The target is a STAS/SEC14 domain-containing protein from Myxococcota: MSECIFKWVKKDDLMVGVNTAGPIDDKTWAAFMEDFTAGDFSYYIGGTLGILEVSPVQRRQAAVALREHSMGLVVITDDVLVRGVVTAVSWLGAKVRSFAWKDFDRAMDHINIVDRKQEVTEILDRLRAECLAELEAQREERRRSLHG

The starting binder is a nanobody, numbered sequentially along its chain: QVQLQESGGGLVQAGGSLRLSCAASGRTSSIVVVGWFRKAPGKEREFVAAIVLGSGTTYYADSVKGRFAFSRDNAKNTVYLQMNSLKPEDTAVYYCVAVAAVDDDYTLLGYKKYWGQGTQVTVSS

Predicted structure:
């Protein structure tokens, strides 16, 4: 079972996260939603290393939170269909933009009001490295279980 | 629920053209994105092109930019992919995909993908 690894930080008026593929457990999702809704953030910046799978309940919680908060979303993903959905949602009036991982510097330029690009890049790189390390640890544990 | 039917594939000589069609049925008003992917033998399925129906925004893989283009008929239930200057490396089964809202939830996480059965495109040298 591949559980989503989801890591995030709060930094001043920004919330920055990275997730891996798979279903997210309710405890992790609840902690994220608590942080997401508790602050007065200008943007959530979310990178994906794979498709985050949410339950119908988790999805509704996010929808309510987005309606109740005046927060912009930046989605960093290599899934072009997800980028298309973000474009469609943006066309309908939501404050959301998407970028490929190779273009994340442009994403930072787009939303940076001050010289915060380097700070956010360092946070994203750290979170991405932590997610990849934990994902590799999961893969090694699974391989040992199959051979052990 | 959305159903897709592809057509327009076939055999063509290098340098030739084909126009693929993707006709949608079912809950078609909920579709927000239509795309094409292709699968060649021995290769992984790869993205070809996508169009956001409301805005008209298009995305193309680098390998097809300038050669492939979307168009639509008046019904908006059918999108077309015009494929020009075809090369042997374009040979593949082409799949249409639609991304549609679930339960009238038009938020970021409220979408599901629906795939067609595929249509074969063969480009001879």

All structures and outcomes here are computed predictions, and none has been measured in an experiment.

## Round 1

What happens when the binder's CDR1 takes V to E at position 32?

The change is predicted to be very harmful. V32 rests against the target's A88, while the variant cannot be docked reliably. A charge probably suits this nonpolar stretch of helix poorly. The starting design remains the baseline.

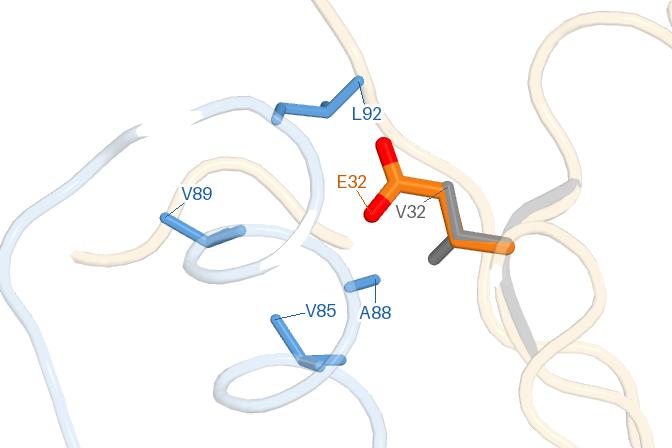
V to E at position 32, overlaid on the earlier pose near target V85 and A88, with the old side chain gray, the new one orange and target residues blue. Dashes in these pictures mark polar contacts in a single prediction; a bond that most other predictions lack is treated as absent in the text.

## Round 2

How does the binder fare with S to L at position 55 in CDR2 and V to S at position 102 in CDR3?

Together they are predicted to be very harmful, and both are dropped. L55 meets target W91 just as serine does, and position 102 only grazes target R59 either way. These contacts do not explain the loss.

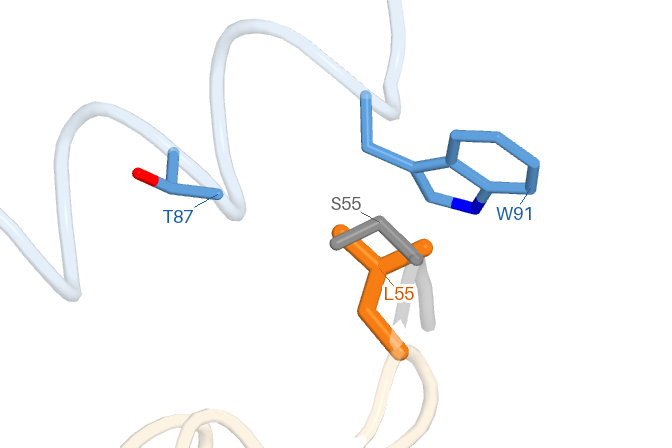
S to L at position 55, beside target T87 and W91.

## Round 3

What follows from D to T at position 105 and Y to R at position 111, both in CDR3?

This pair is predicted to be very harmful, so the baseline stands. D105 forms a salt bridge with target R59, and Y111 covers target V85 and V89. The variant has no dependable pose. Either removing the acid or putting a charge against the valines could be responsible.

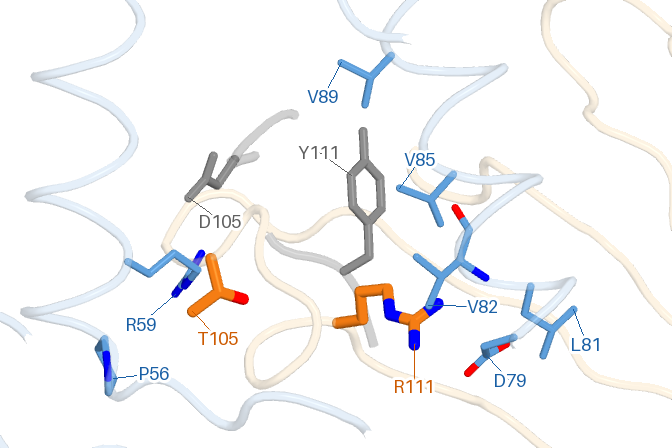
The changes at 105 and 111, overlaid on the earlier pose near target R59, V85 and V89.

## Round 4

What comes of V to A at position 33 in CDR1 with S to W at position 55 in CDR2?

The combination is predicted to be very harmful and is discarded. In the baseline, V33 lies against target G84 and V85, and S55 against W91. The variant's placement is uncertain: alanine may leave a gap, or tryptophan may crowd the site.

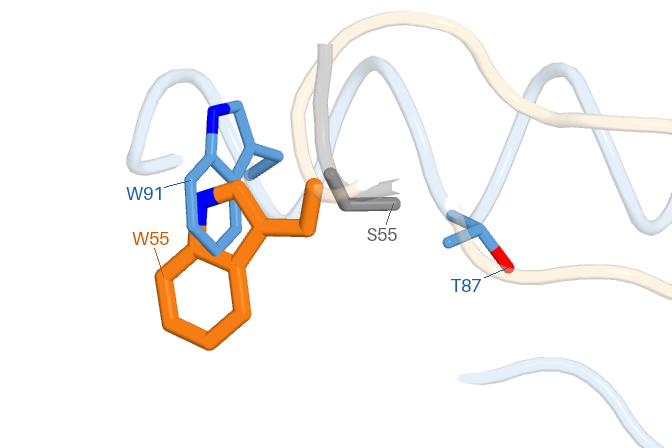
S to W at position 55, overlaid on the earlier pose near target T87 and W91.

## Round 5

How do D to E at position 105 and Y to F at position 111 affect CDR3?

They are predicted to be helpful, and both enter the baseline. The longer acid trades a salt bridge with target R59 for one with R67. F111 keeps the contacts with target V85 and V89, though binder L108 loosens from target V86. Better reach or shedding a hydroxyl near nonpolar residues could explain the gain.

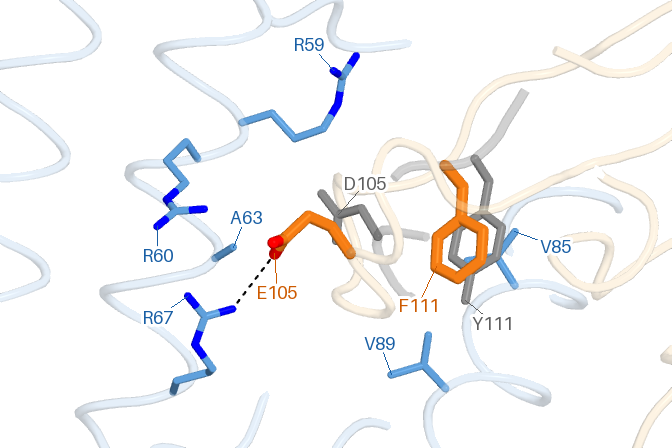
The changes at 105 and 111, with target R59, R67, V85 and V89.

## Round 6

What if CDR3 takes L to P at position 108 and G to I at position 110?

The result is predicted to be very harmful, and neither is kept. P108 settles against target L73 and V96, which leucine at most brushes, and I110 presses on target R59. However, binder L109 loses target V54. Either change may distort the loop despite the added contacts.

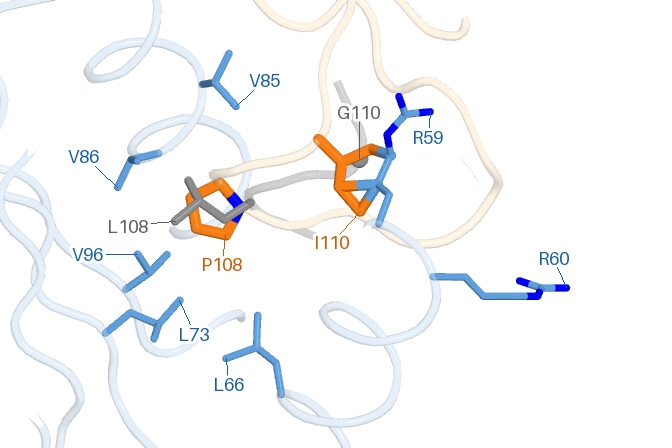
The changes at 108 and 110, with target R59, L73 and V96.

## Round 7

What is the effect of G to F at position 54 in CDR2 and V to S at position 97 in CDR3?

The pair is predicted to be very harmful, leaving the baseline unchanged. F54 reaches target A88 and W91, where glycine hardly makes contact, but S97 gives up valine's close fit with target L81. That lost packing may matter, as may the loss of glycine's flexibility.

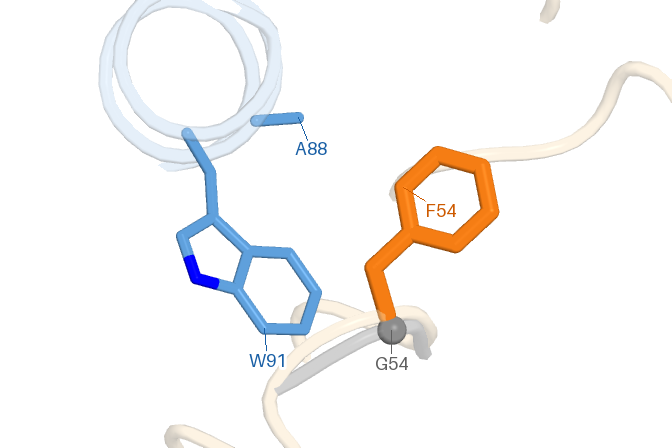
G to F at position 54, with the old binder overlaid on the new pose near target A88 and W91.

## Round 8

How does CDR3 respond to V to H at position 99 and G to V at position 110?

These changes are predicted to be very harmful and are set aside. V99 sits against target L81 and V85, while G110 skims R59. No trustworthy pose emerges for the variant. A polar ring may suit that hydrophobic patch badly, or valine may strain the loop.

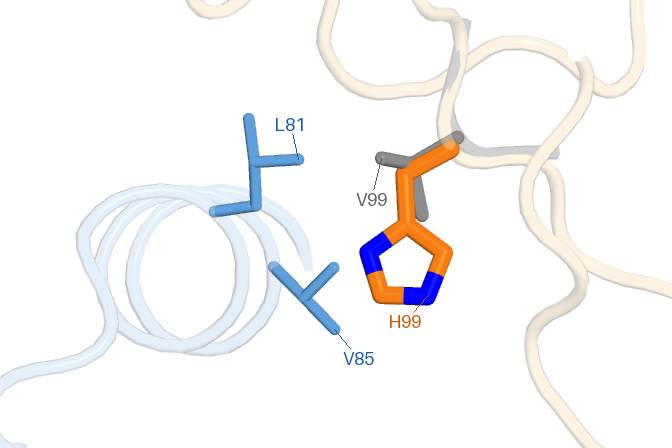
V to H at position 99, overlaid on the earlier pose near target L81 and V85.

## Round 9

What does G to L at position 110 in CDR3 do alone?

It is predicted to be very harmful, so glycine stays. Leucine adds packing against target V54 and R59, so the contacts alone do not explain the result. With isoleucine and valine also appearing in poorer designs, the loop probably needs glycine's small size or backbone freedom.

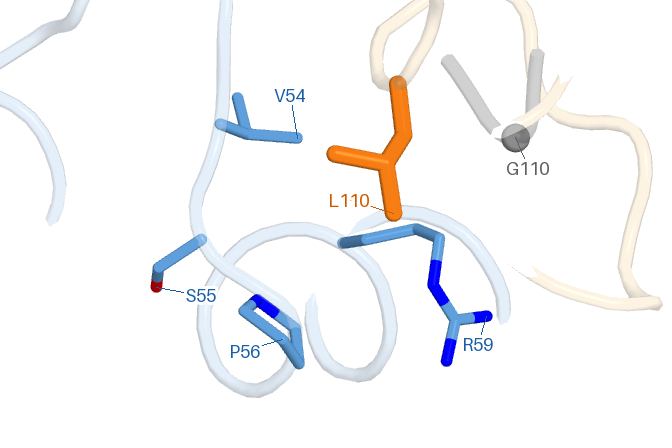
G to L at position 110, beside target V54 and R59.

## Round 10

What happens with V to D at position 102 and Y to H at position 106, both in CDR3?

Jointly they are predicted to be harmful, and the baseline holds. D102 turns a glancing contact with target R59 into a salt bridge, while H106 retains tyrosine's contact with target L92. The contacts reveal no clear cause, though histidine may be too polar a partner for leucine.

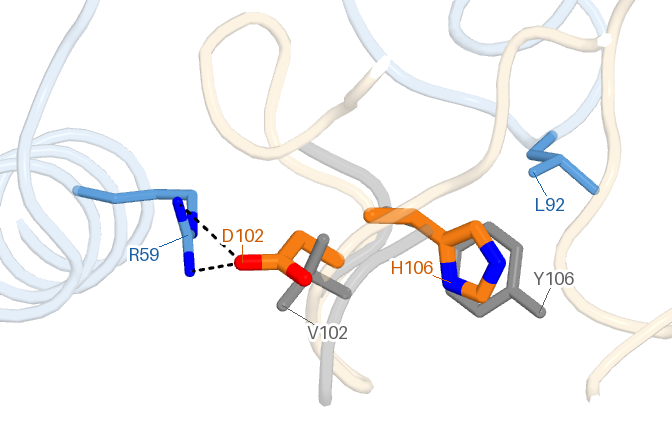
The changes at 102 and 106, with target R59 and L92.

## Round 11

Where do E to D at position 105 and F to P at position 111, in CDR3, leave the design?

They are predicted to be very harmful and are not adopted. The pose shifts, and the contacts with target R67, V85 and V89 disappear. Binder D105 only grazes target K102 and D103, and P111 grazes T87. Since the starting design also has D105, proline is the likelier cause.

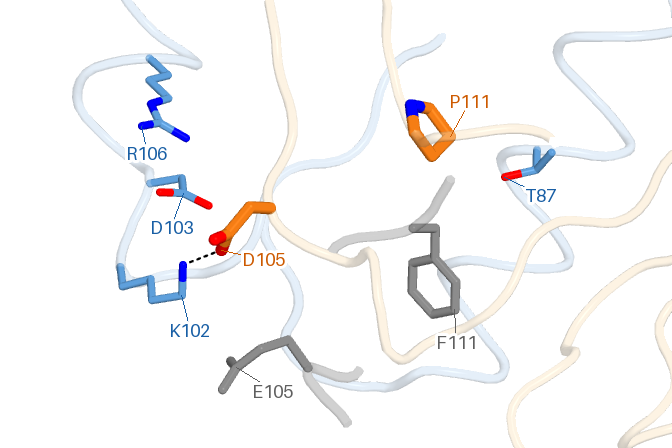
The changes at 105 and 111, with the old binder overlaid on the new pose near target T87, K102 and D103.

## Round 12

How does A to P at position 50 in CDR2 turn out?

Proline is predicted to be harmful, so alanine remains. A faint contact moves from target L81 to V80, and binder Y59 loses its hydrogen bond to target T87. Proline may disturb the backbone that positions Y59.

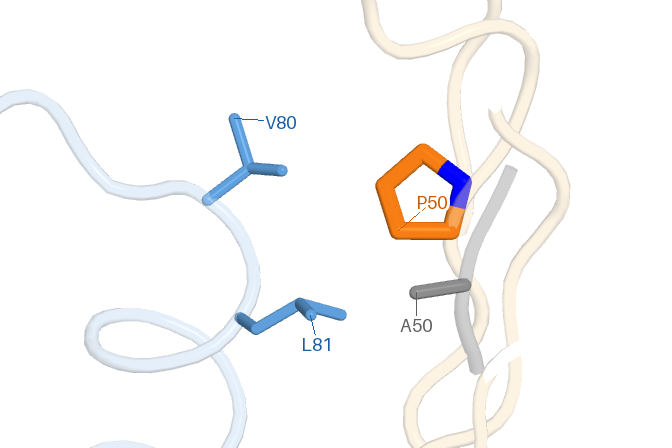
A to P at position 50, near target V80 and L81.

## Round 13

What results from V to W at position 52 and Y to T at position 59 in CDR2?

The two are predicted to be harmful, and both are dropped. W52 keeps target G84 and T87 but loses A88. T59 forfeits the hydrogen bond to T87 and most contact with V80, while binder V33 loses target V85. The new sizes probably fit this helix less closely.

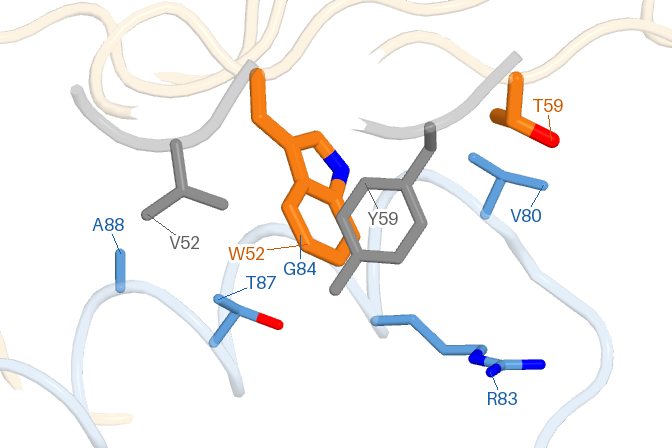
The changes at 52 and 59, with target V80, G84, T87 and A88.

## Round 14

What does Y to I at position 106 in CDR3 bring?

Isoleucine is predicted to be helpful and joins the baseline. Like tyrosine, it contacts target L92. Binder L108 now nestles against target V86, V89 and V96, although binder V32 loses target A88. The smaller hydrophobic side chain may let the loop settle closer.

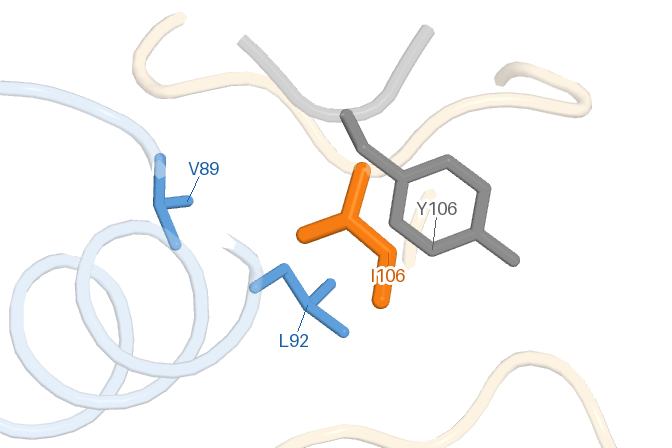
Y to I at position 106, beside target V89 and L92.

## Round 15

How does K to M at position 113 in CDR3 play out?

This change is predicted to be very harmful, and lysine is retained. Methionine preserves the contact with target L81 but cannot form lysine's salt bridge with D79. Binder L108 also loses target V89. The positive charge therefore appears important.

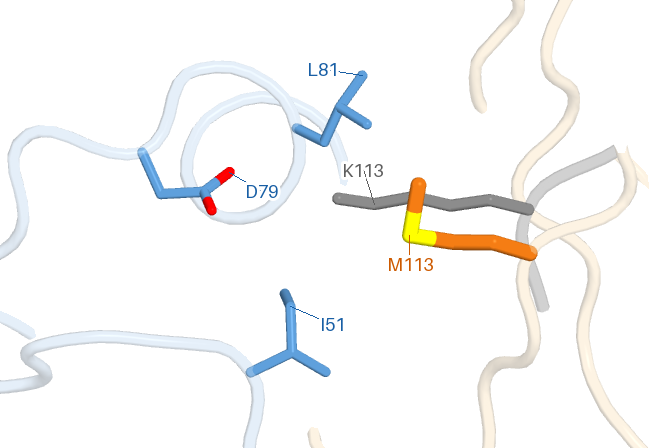
K to M at position 113, near target D79 and L81.

## Round 16

What happens with Y to E at position 59 in CDR2 and K to R at position 113 in CDR3?

The pair is predicted to be helpful and becomes part of the baseline. E59 keeps target V80 and exchanges the T87 hydrogen bond for a salt bridge with R83. R113 keeps target D79 and L81 and adds I51. Binder V32 regains target A88, while L108 loses its three recent contacts. The new charge pair or arginine's reach could account for the gain.

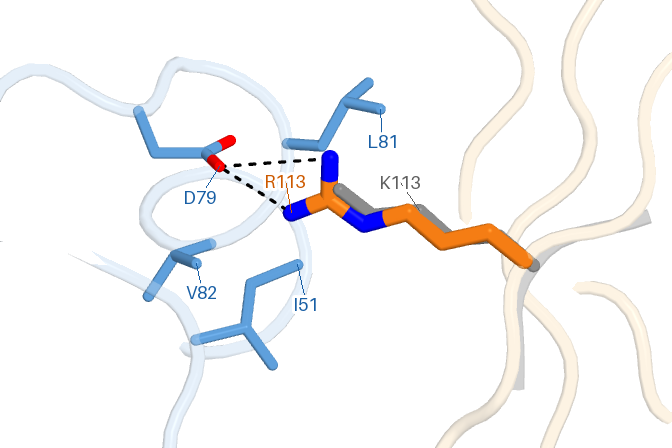
K to R at position 113, with target I51, D79 and L81.

## Round 17

What comes of L to M at position 109 and F to K at position 111 in CDR3?

They are predicted to be very harmful, and the baseline stands. L109 normally fits against target W29 and V54, and F111 against V85 and V89, but the variant cannot be placed reliably. Echoing round 3, a charge at 111 is the stronger suspect, though it is not tested alone.

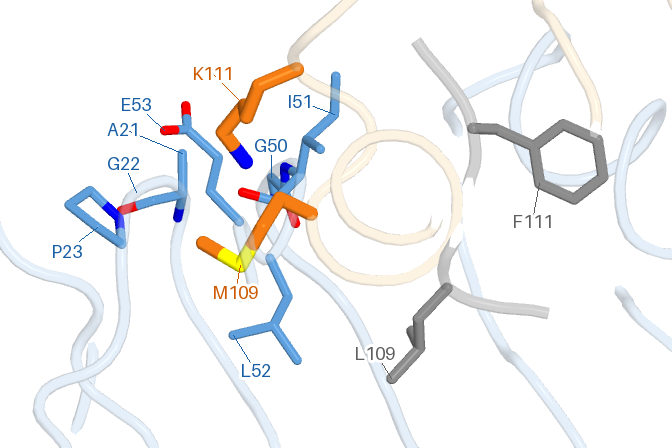
The changes at 109 and 111, overlaid on the earlier pose, with target G50, I51, L52 and E53.

## What the predictions favor

The best design comes from round 16 and carries E59, E105, I106, F111 and R113. It is predicted to be far better than the start, with a confidently modelled interface: QVQLQESGGGLVQAGGSLRLSCAASGRTSSIVVVGWFRKAPGKEREFVAAIVLGSGTTEYADSVKGRFAFSRDNAKNTVYLQMNSLKPEDTAVYYCVAVAAVDDEITLLGFKRYWGQGTQVTVSS

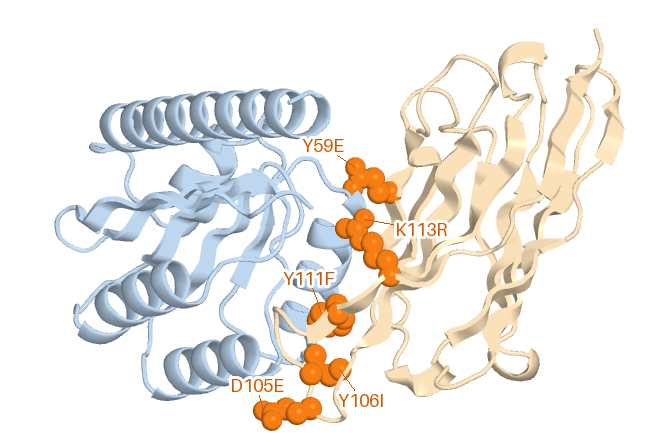
The final complex, with the target pale blue, the binder pale orange and side chains that differ from the start as orange spheres.

The predictions favor hydrophobic cover for the target helix from V80 to L92. The binder supplies it through V32, V33, V52, V97 and V99, framework F37 and F47, a nonpolar ring at 111 and isoleucine at 106. Binder S55 meets target W91, and L109 reaches target W29 and V54.

Around this patch, they favor complementary charges: binder E59, D103 and E105 pair with target R83, R59 and R67, respectively, and binder R113 with target D79.

The clearest things to avoid are a charge at binder position 32, proline at 50, a bulky replacement for G110 and loss of the positive charge at 113. Paired changes also caution against charge or proline at 111, bulk at 55, and polar residues at 97 or 99.